# Editing a nanobody against a Salinisphaera thioredoxin family protein

The starting design is a 113-residue nanobody that sits against a thioredoxin family protein from an unclassified Salinisphaera, possibly one domain of it.

Target sequence: MIGTTRLTPQALEQRLADGGRPLLVTFIKPDCPWCERQIPQLEELAAQWGDRVDIALVDLADDPSLVQTHELRGAPTLMLFQDGQRLGVKNGFQRRQQLDAFLQHHAGDAA

Starting nanobody: QVQLQESGGGLVQPGGSLRLSCAASGTLARIYTIGWYRQAPGKERELVASINFYGETLYAESVEGRFTISRDNVKNTLYLQMNSLKPEDTAMYYCRDDWNNSWGQGTQVTVSS

Structure prediction before any mutation:
């Protein structure tokens, strides 16, 4: 997966079940200025990490029940998964540098 | 769910200043992002300024340098200081809790000579 990919809720569910490479999911919603600011940071992150971490967006408008499923308290919210397990959560806007540190902490083999 | 009430609008001459307030009925500190939006006659509602949980701010290009958003979590109040007002700033101004999509009733700002 090159760059940031938008997943449907069904595709997210399947990807979590399949496991594999770490998956960084950003939950976004409509009319969210901070979500719009987040996307360029994720694209920069993908340029560095895209061969090691899958980076995806999931829009809560597609399935609002994800708020309860993932206990979301705001948007954007970023979650890192590995083999279907949540490794960490970042609430609110994160700069690329903060995301680098987040991935390095949980992935253990940062470049 | 937090209820929001705007105040501070009015009629002002070009170049003038106004300070808008948005009172929150609950705990403002629990709101991740809150902002000011405006809607001029015949136009779509647009973002004016937003402030996040960490105190970082976003501004629309048309107001940057002239408007300042701030929040007072003790008083549960969001502010918009508007300086150097222009006729193009004439609009109904709303505060919004972005996560809950909760809007205030709005306060009218009219910039006219």
């Amino acid at each position: 997966m090159i760059g940031t990919t938008r997943l449907t809720p069904q595709a997210l569910e399947q990807r979590l079940a399949d496991g594999g490479r770490p998956l960084l999911v950003t939950f976004i919603k409509p009319d969210c200025p901070w979500c719009e600011r987040q996307i360029p940071q994720l694209e920069e992150l993908a340029a560095q990490w895209g061969d090691r971490v899958d980076i995806a967006l999931v829009d809560l408008a597609d399935d609002p029940s994800l708020v309860q499923t993932h206990e979301l308290r705001g948007a954007p919210t970023l979650m890192l998964f590995q083999d279907g397990q949540r490794l960490g959560v970042k609430n609110g806007f994160q700069r690329r540098q903060q995301l680098d540190a987040f991935l390095q902490h949980h992935a253990g083999d940062a470049a | 769910q937090v209820q929001l009430q705007e105040s501070g609008g009015g009629l002002v001459q070009p170049g003038g200043s106004l300070r808008l307030s948005c009172a929150a009925s609950g705990t403002l500190a629990r709101i991740y992002t809150i902002g000011w939006y405006r809607q001029a006659p015949g136009k779509e509602r647009e973002l004016v300024a937003s402030i996040n949980f960490y105190g970082e701010t976003l501004y629309a290009e048309s107001v940057e340098g002239r408007f300042t958003i701030s929040r007072d979590n003790v008083k549960n109040t969001l502010y918009l200081q508007m300086n150097s007002l222009k006729p193009e700033d004439t609009a109904m101004y709303y505060c919004r809790d972005d996560w809950n999509n909760s809007w205030g009733q709005g306060t009218q700002v009219t910039v006219s000579s």

Binder residues T33, S50, N52, E56 and L58 surround the target's helical W34. The binder's Y32 lies along target loop residues R73 and G74, while its W99 reaches target K29, L60, V67 and L72 through A75. Numbering is sequential along each chain rather than by an antibody scheme.

All structures and binding effects here are model predictions, and experiments might show otherwise. Each mutant is made from the incumbent, the best design so far, and compared with it.

## Y32R + E56K

In CDR1, Y32 touches target R73, G74 and N91. In CDR2, E56 touches target W34 and forms a salt bridge with target R95. Does Y32R + E56K improve predicted binding, or is it a liability?

It is a large liability, and the mutant cannot be placed reliably. Both new positive charges would face target arginines, so repulsion is plausible.

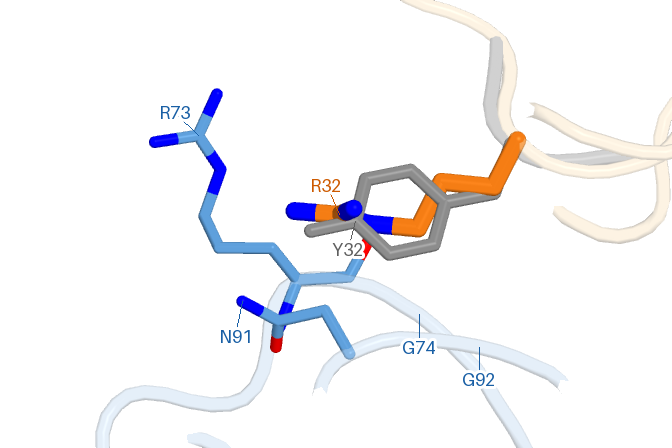
Y32R is laid onto the earlier pose near target R73, G74 and N91, with the old side chain gray, the new one orange and target residues blue. Throughout, dashed lines are the polar contacts of just the one model drawn; the text goes by what most predictions agree on, which may be fewer bonds.

## S50G + T57P

In CDR2, S50 hydrogen-bonds to target W34, and T57 grazes target W34 and R37. Can you tell whether S50G + T57P improves or worsens modelled binding?

It worsens it. P57 remains peripheral, but glycine has no hydroxyl for the hydrogen bond, and binder E56 also loses its contact with target W34. A looser hold on that ring is the likely cost.

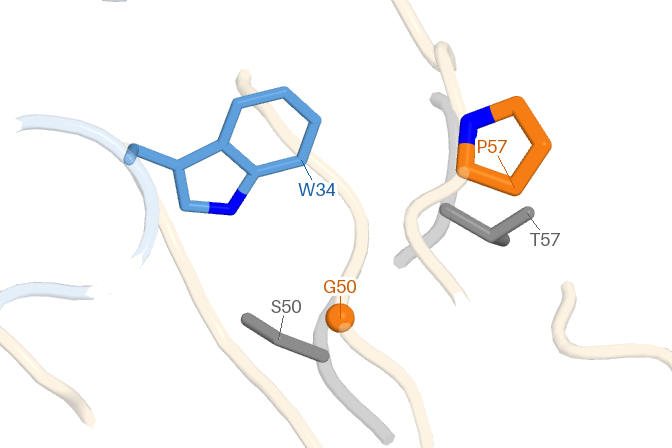
S50G + T57P is shown with target W34.

## S50G + T57Y

Here the hydrogen-bonding S50 again becomes glycine, and the peripheral T57 becomes tyrosine. Does predicted affinity improve?

No, it drops. Y57 only brushes target W34, and binder E56 again loses that ring, though binder Y37 gains contact with target P33. Two declines sharing S50G point toward the serine, without isolating it.

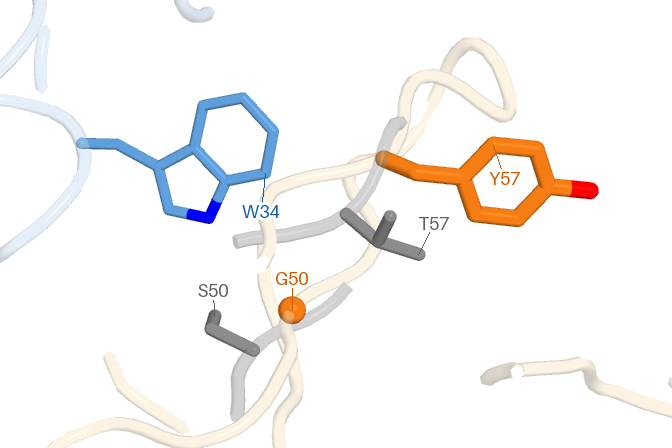
S50G + T57Y is shown beside target W34.

## E56Q + D98E

E56 touches target W34 and pairs with target R95. In CDR3, D98 hydrogen-bonds through its backbone to target K29. Is E56Q + D98E a predicted improvement or a liability?

It is an improvement, and the mutant becomes the incumbent. Q56 keeps the ring contact without the salt bridge, and E98 keeps the backbone bond. The salt bridge appears dispensable, but these contacts do not explain the gain.

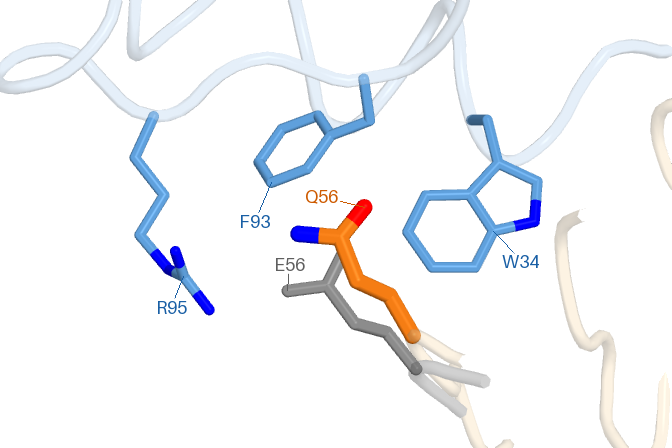
E56Q is shown with target W34, F93 and R95.

## L58E + E98L

L58, in CDR2, rests against target P33, W34 and R37, while E98 bonds to target K29. Does L58E + E98L strengthen or weaken modelled binding?

It weakens it greatly, leaving no dependable pose. A carboxylate probably suits the proline and tryptophan rings poorly, even with an arginine nearby. Losing the acid near target K29 may also matter.

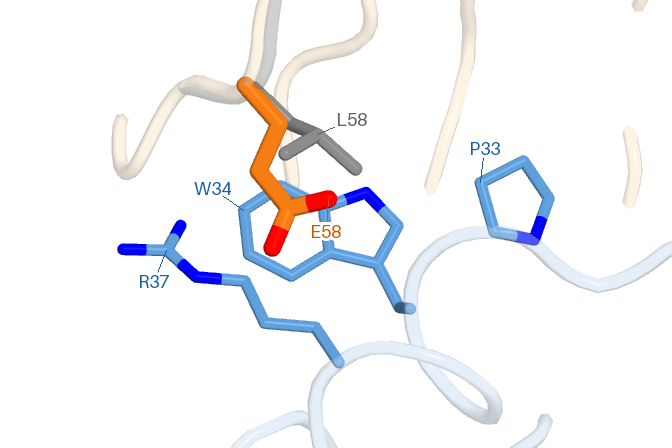
L58E is laid onto the earlier pose beside target P33, W34 and R37.

## N52L + Q56V

N52 and Q56 are CDR2 amides that both touch target W34. Is N52L + Q56V expected to raise affinity?

No, it is expected to fall sharply. Both replacements still touch the ring, while binder Y54 shifts its backbone partner from target N91 to F93. Branched hydrophobic side chains may reposition the loop, though the contacts say little about so large a loss.

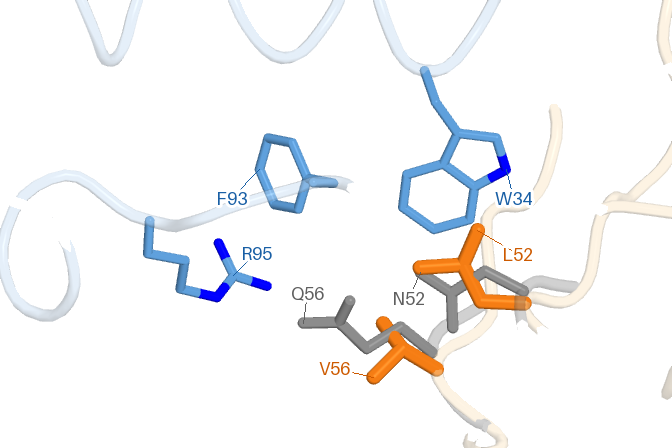
N52L + Q56V is shown with target W34, F93 and R95.

## Y32F + Y54L

In the incumbent, Y32 touches target R73, G74, A75, N91 and G92, and hydrogen-bonds to the backbone of target P76 and G92. Y54, in CDR2, bonds to the backbone of target N91. Does Y32F + Y54L help predicted binding, or hurt it?

It helps, and this mutant takes over as incumbent. F32 keeps the ring's contacts without the hydrogen bonds, and L54 just skims target N91, F93 and Q94. Perhaps those bonds do not repay the cost of taking hydroxyls out of water, but either edit could supply the gain.

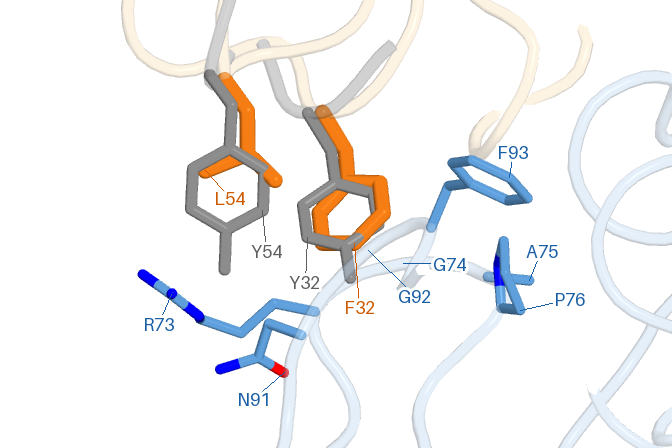
Y32F + Y54L is shown with target R73 through P76 and N91 through F93.

## F32L + Q56E

F32 spans target R73 through A75, N91 and G92, and Q56 touches target W34. Can you tell whether F32L + Q56E improves or worsens computed binding?

It worsens it greatly. L32 reaches only target G74, and binder F53 loses target N91. E56 restores the salt bridge to target R95, yet the mutant still suffers, plausibly because leucine cannot cover what a flat ring does.

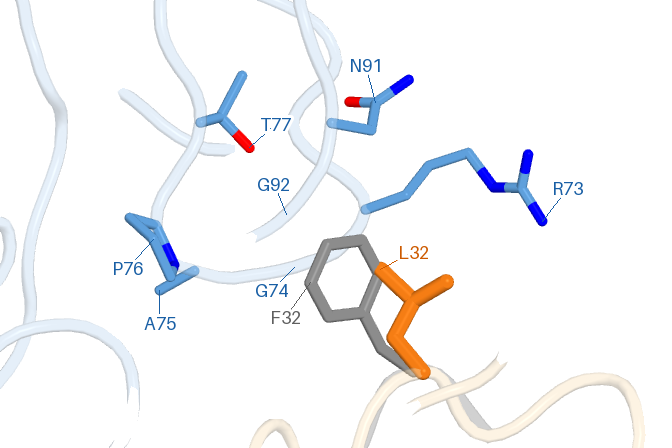
F32L is shown with target R73 through T77, N91 and G92.

## T33G + S50K

T33, in CDR1, touches target W34, and S50 both touches it and hydrogen-bonds to it. Does T33G + S50K improve predicted affinity?

No, it plunges, and the model finds no convincing pose. Glycine removes one contact with the ring, while lysine probably crowds a space that suits serine.

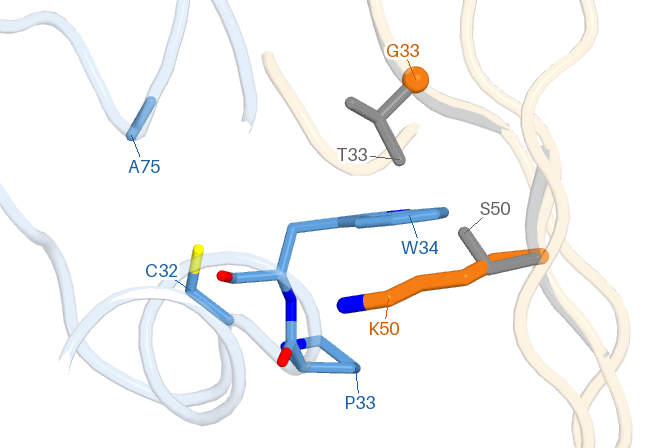
T33G + S50K is laid onto the earlier pose near target P33, W34 and A75.

## Q56F + E98W

Q56 lies against target W34, and E98 makes its backbone bond to target K29. Is Q56F + E98W an asset or a liability for modelled binding?

It is a severe liability, with the placement left uncertain. A backbone bond needs no particular side chain, so the trouble may be aromatic bulk at either site, or the lost acid.

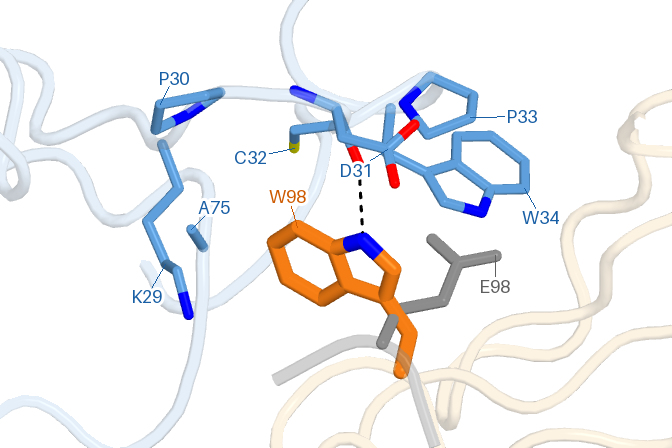
E98W is shown with target K29 through W34 and A75.

## F32Y + L58N

F32 covers the target patch around G74 and N91, and L58 meets target P33, W34 and R37. Which way does F32Y + L58N move predicted binding?

It moves far downward, and no trustworthy pose emerges. Earlier incumbents dock with Y32, so suspicion falls more on N58, the second polar substitute tried against those target rings.

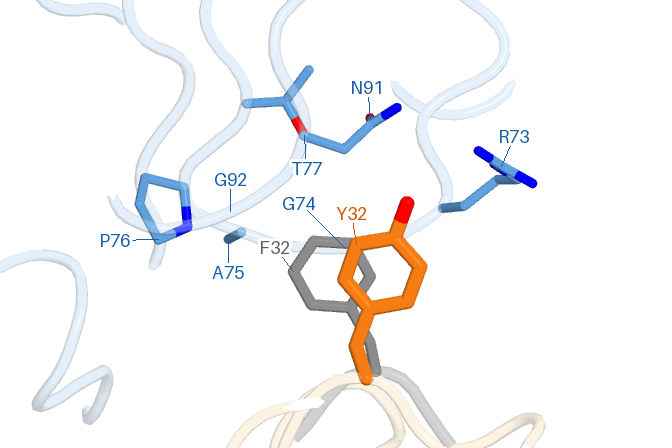
F32Y is shown with target R73 through T77, N91 and G92.

## F53D + L54F

In CDR2, F53 rests on target N91, while L54 skims target N91, F93 and Q94. Should F53D + L54F be expected to improve affinity?

No, predicted affinity drops steeply. D53 makes no lasting contact, and F54 only grazes target N91. Binder F32 loses target A75 and binder N52 loses target W34, suggesting that this loop tip supports its neighbours.

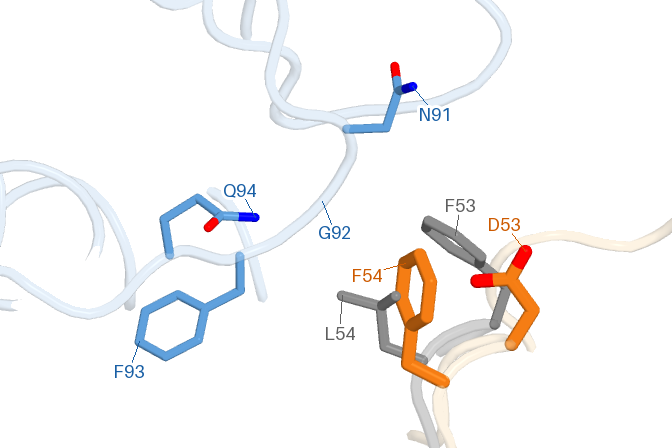
F53D + L54F is shown with target N91 through Q94.

## E98M + W99Y

E98 bonds to target K29, and its CDR3 neighbour W99 nestles among target K29, L60, V67 and L72 through A75. Does E98M + W99Y improve computed binding, or is it a liability?

It is a major liability, and the mutant has no well-defined pose. Tyrosine probably fills this partly hydrophobic site less well than tryptophan. However, this is also another decline that accompanies losing the acid at binder position 98.

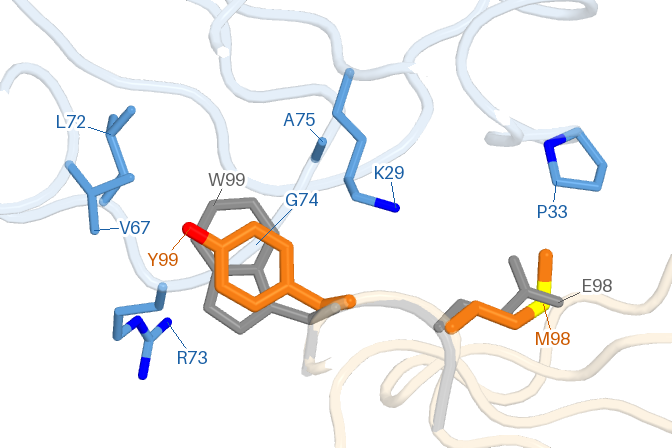
E98M + W99Y is laid onto the earlier pose near target K29, V67 and L72 through A75.

## F32I + T33Y

F32 bridges the target segments around G74 and N91, and T33 touches target W34. Is modelled binding better or worse with F32I + T33Y?

It is much worse. Y33 reaches target W34, A75, P76 and G92 and bonds to the backbone of target F93, but I32 retains only target R73. The new contacts apparently cannot replace a ring at binder position 32.

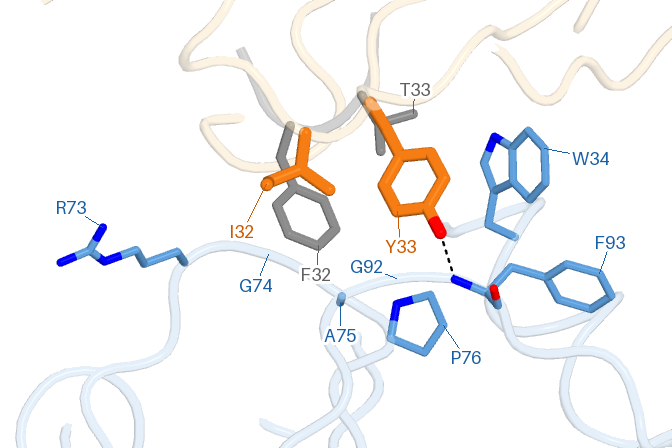
F32I + T33Y is shown with target W34, R73 through P76, G92 and F93.

## R30D + T33S

In CDR1, R30 has no consistent target contact, and T33 lies against target W34. Does R30D + T33S raise predicted affinity?

Yes, and the mutant becomes the incumbent. D30 also stays clear of the target, and S33 only brushes target W34, so contacts do not explain the gain. Reversing the charge might suit the target's nearby basic residues, or serine might ease crowding.

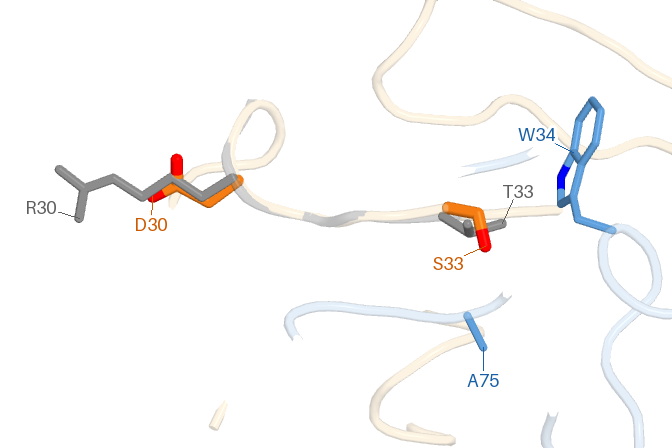
R30D + T33S is shown with target W34 and A75.

## I51L + R96K

I51, in CDR2, grazes target W34. R96, in CDR3, touches target D31 and bonds to its backbone, but sits near the like charge of target K29. Is I51L + R96K a predicted gain or a liability?

Neither; it looks neutral, and the incumbent stays. L51 remains marginal, and K96 only skims target D31. Binder L54 gains contact with target G92 and binder N101 bonds to target K29, so gains and losses may cancel.

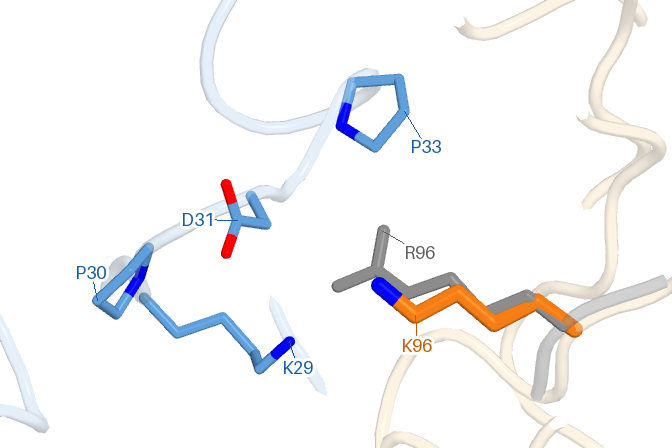
R96K is shown with target K29, P30, D31 and P33.

## S33Y + F53V

S33 brushes target W34, and F53 rests on target N91. Can you tell whether S33Y + F53V improves or worsens modelled binding?

It worsens it greatly. Y33 reaches target W34, A75, G92 and the F93 backbone, and binder R96 gains a salt bridge with target D31. Yet V53 loses steady contact, binder F32 loses target G74 and A75, and binder N52 loses target W34. Tyrosine may displace its neighbours, or the missing F53 ring may unsettle them.

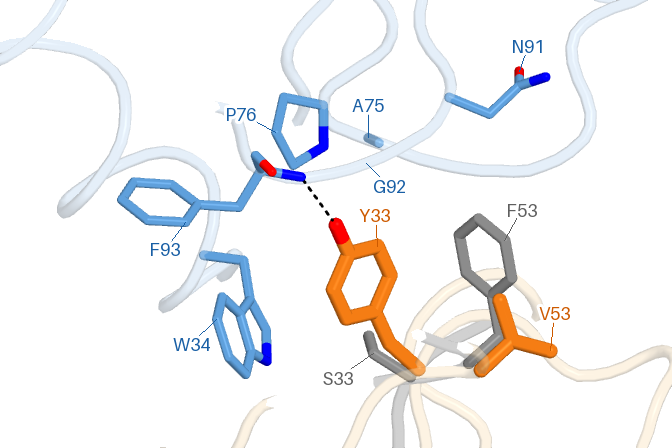
S33Y + F53V is shown with target W34, A75, P76 and N91 through F93.

## What this target wants from a binder

The best design carries R30D + Y32F + T33S + Y54L + E56Q + D98E. It has a confidently modelled interface and is predicted to bind far better than the start.

Final nanobody: QVQLQESGGGLVQPGGSLRLSCAASGTLADIFSIGWYRQAPGKERELVASINFLGQTLYAESVEGRFTISRDNVKNTLYLQMNSLKPEDTAMYYCRDEWNNSWGQGTQVTVSS

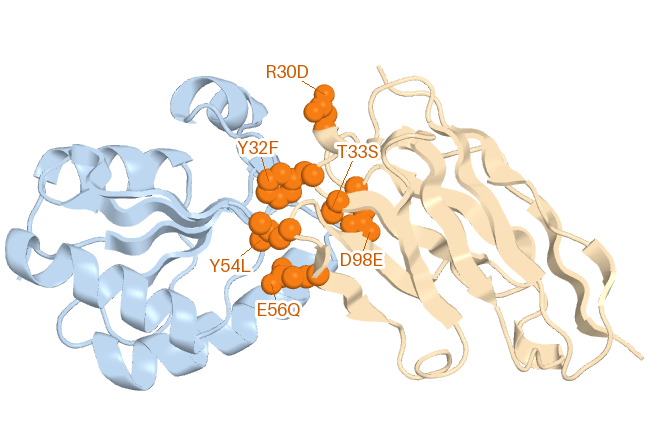
The final complex shows the target in pale blue, the binder in pale orange and the side chains that differ from the start as orange spheres.

Because the edits come in pairs, individual preferences remain inferences. The predictions favor aromatic anchors on the binder: F32 across target R73 through A75, N91 and G92, F53 on target N91, and W99 among target K29, L60, V67 and L72 through A75.

Around target W34, they favor a small residue at binder position 33, a hydrogen-bonding serine at 50, and amides at 52 and 56. Hydrophobic binder residues L47 and L58 cover target P33. The acidic binder residue E98 bonds through its backbone to target K29, and the best design also has an acid at 30 and leucine at 54.

The predictions argue against a nonaromatic residue at binder position 32 or 53, glycine or bulk at 33 or 50, polar residues at 58, and hydrophobic ones at 56 or 98. They also disfavor adding salt bridges or hydrogen bonds at the expense of the aromatic contacts.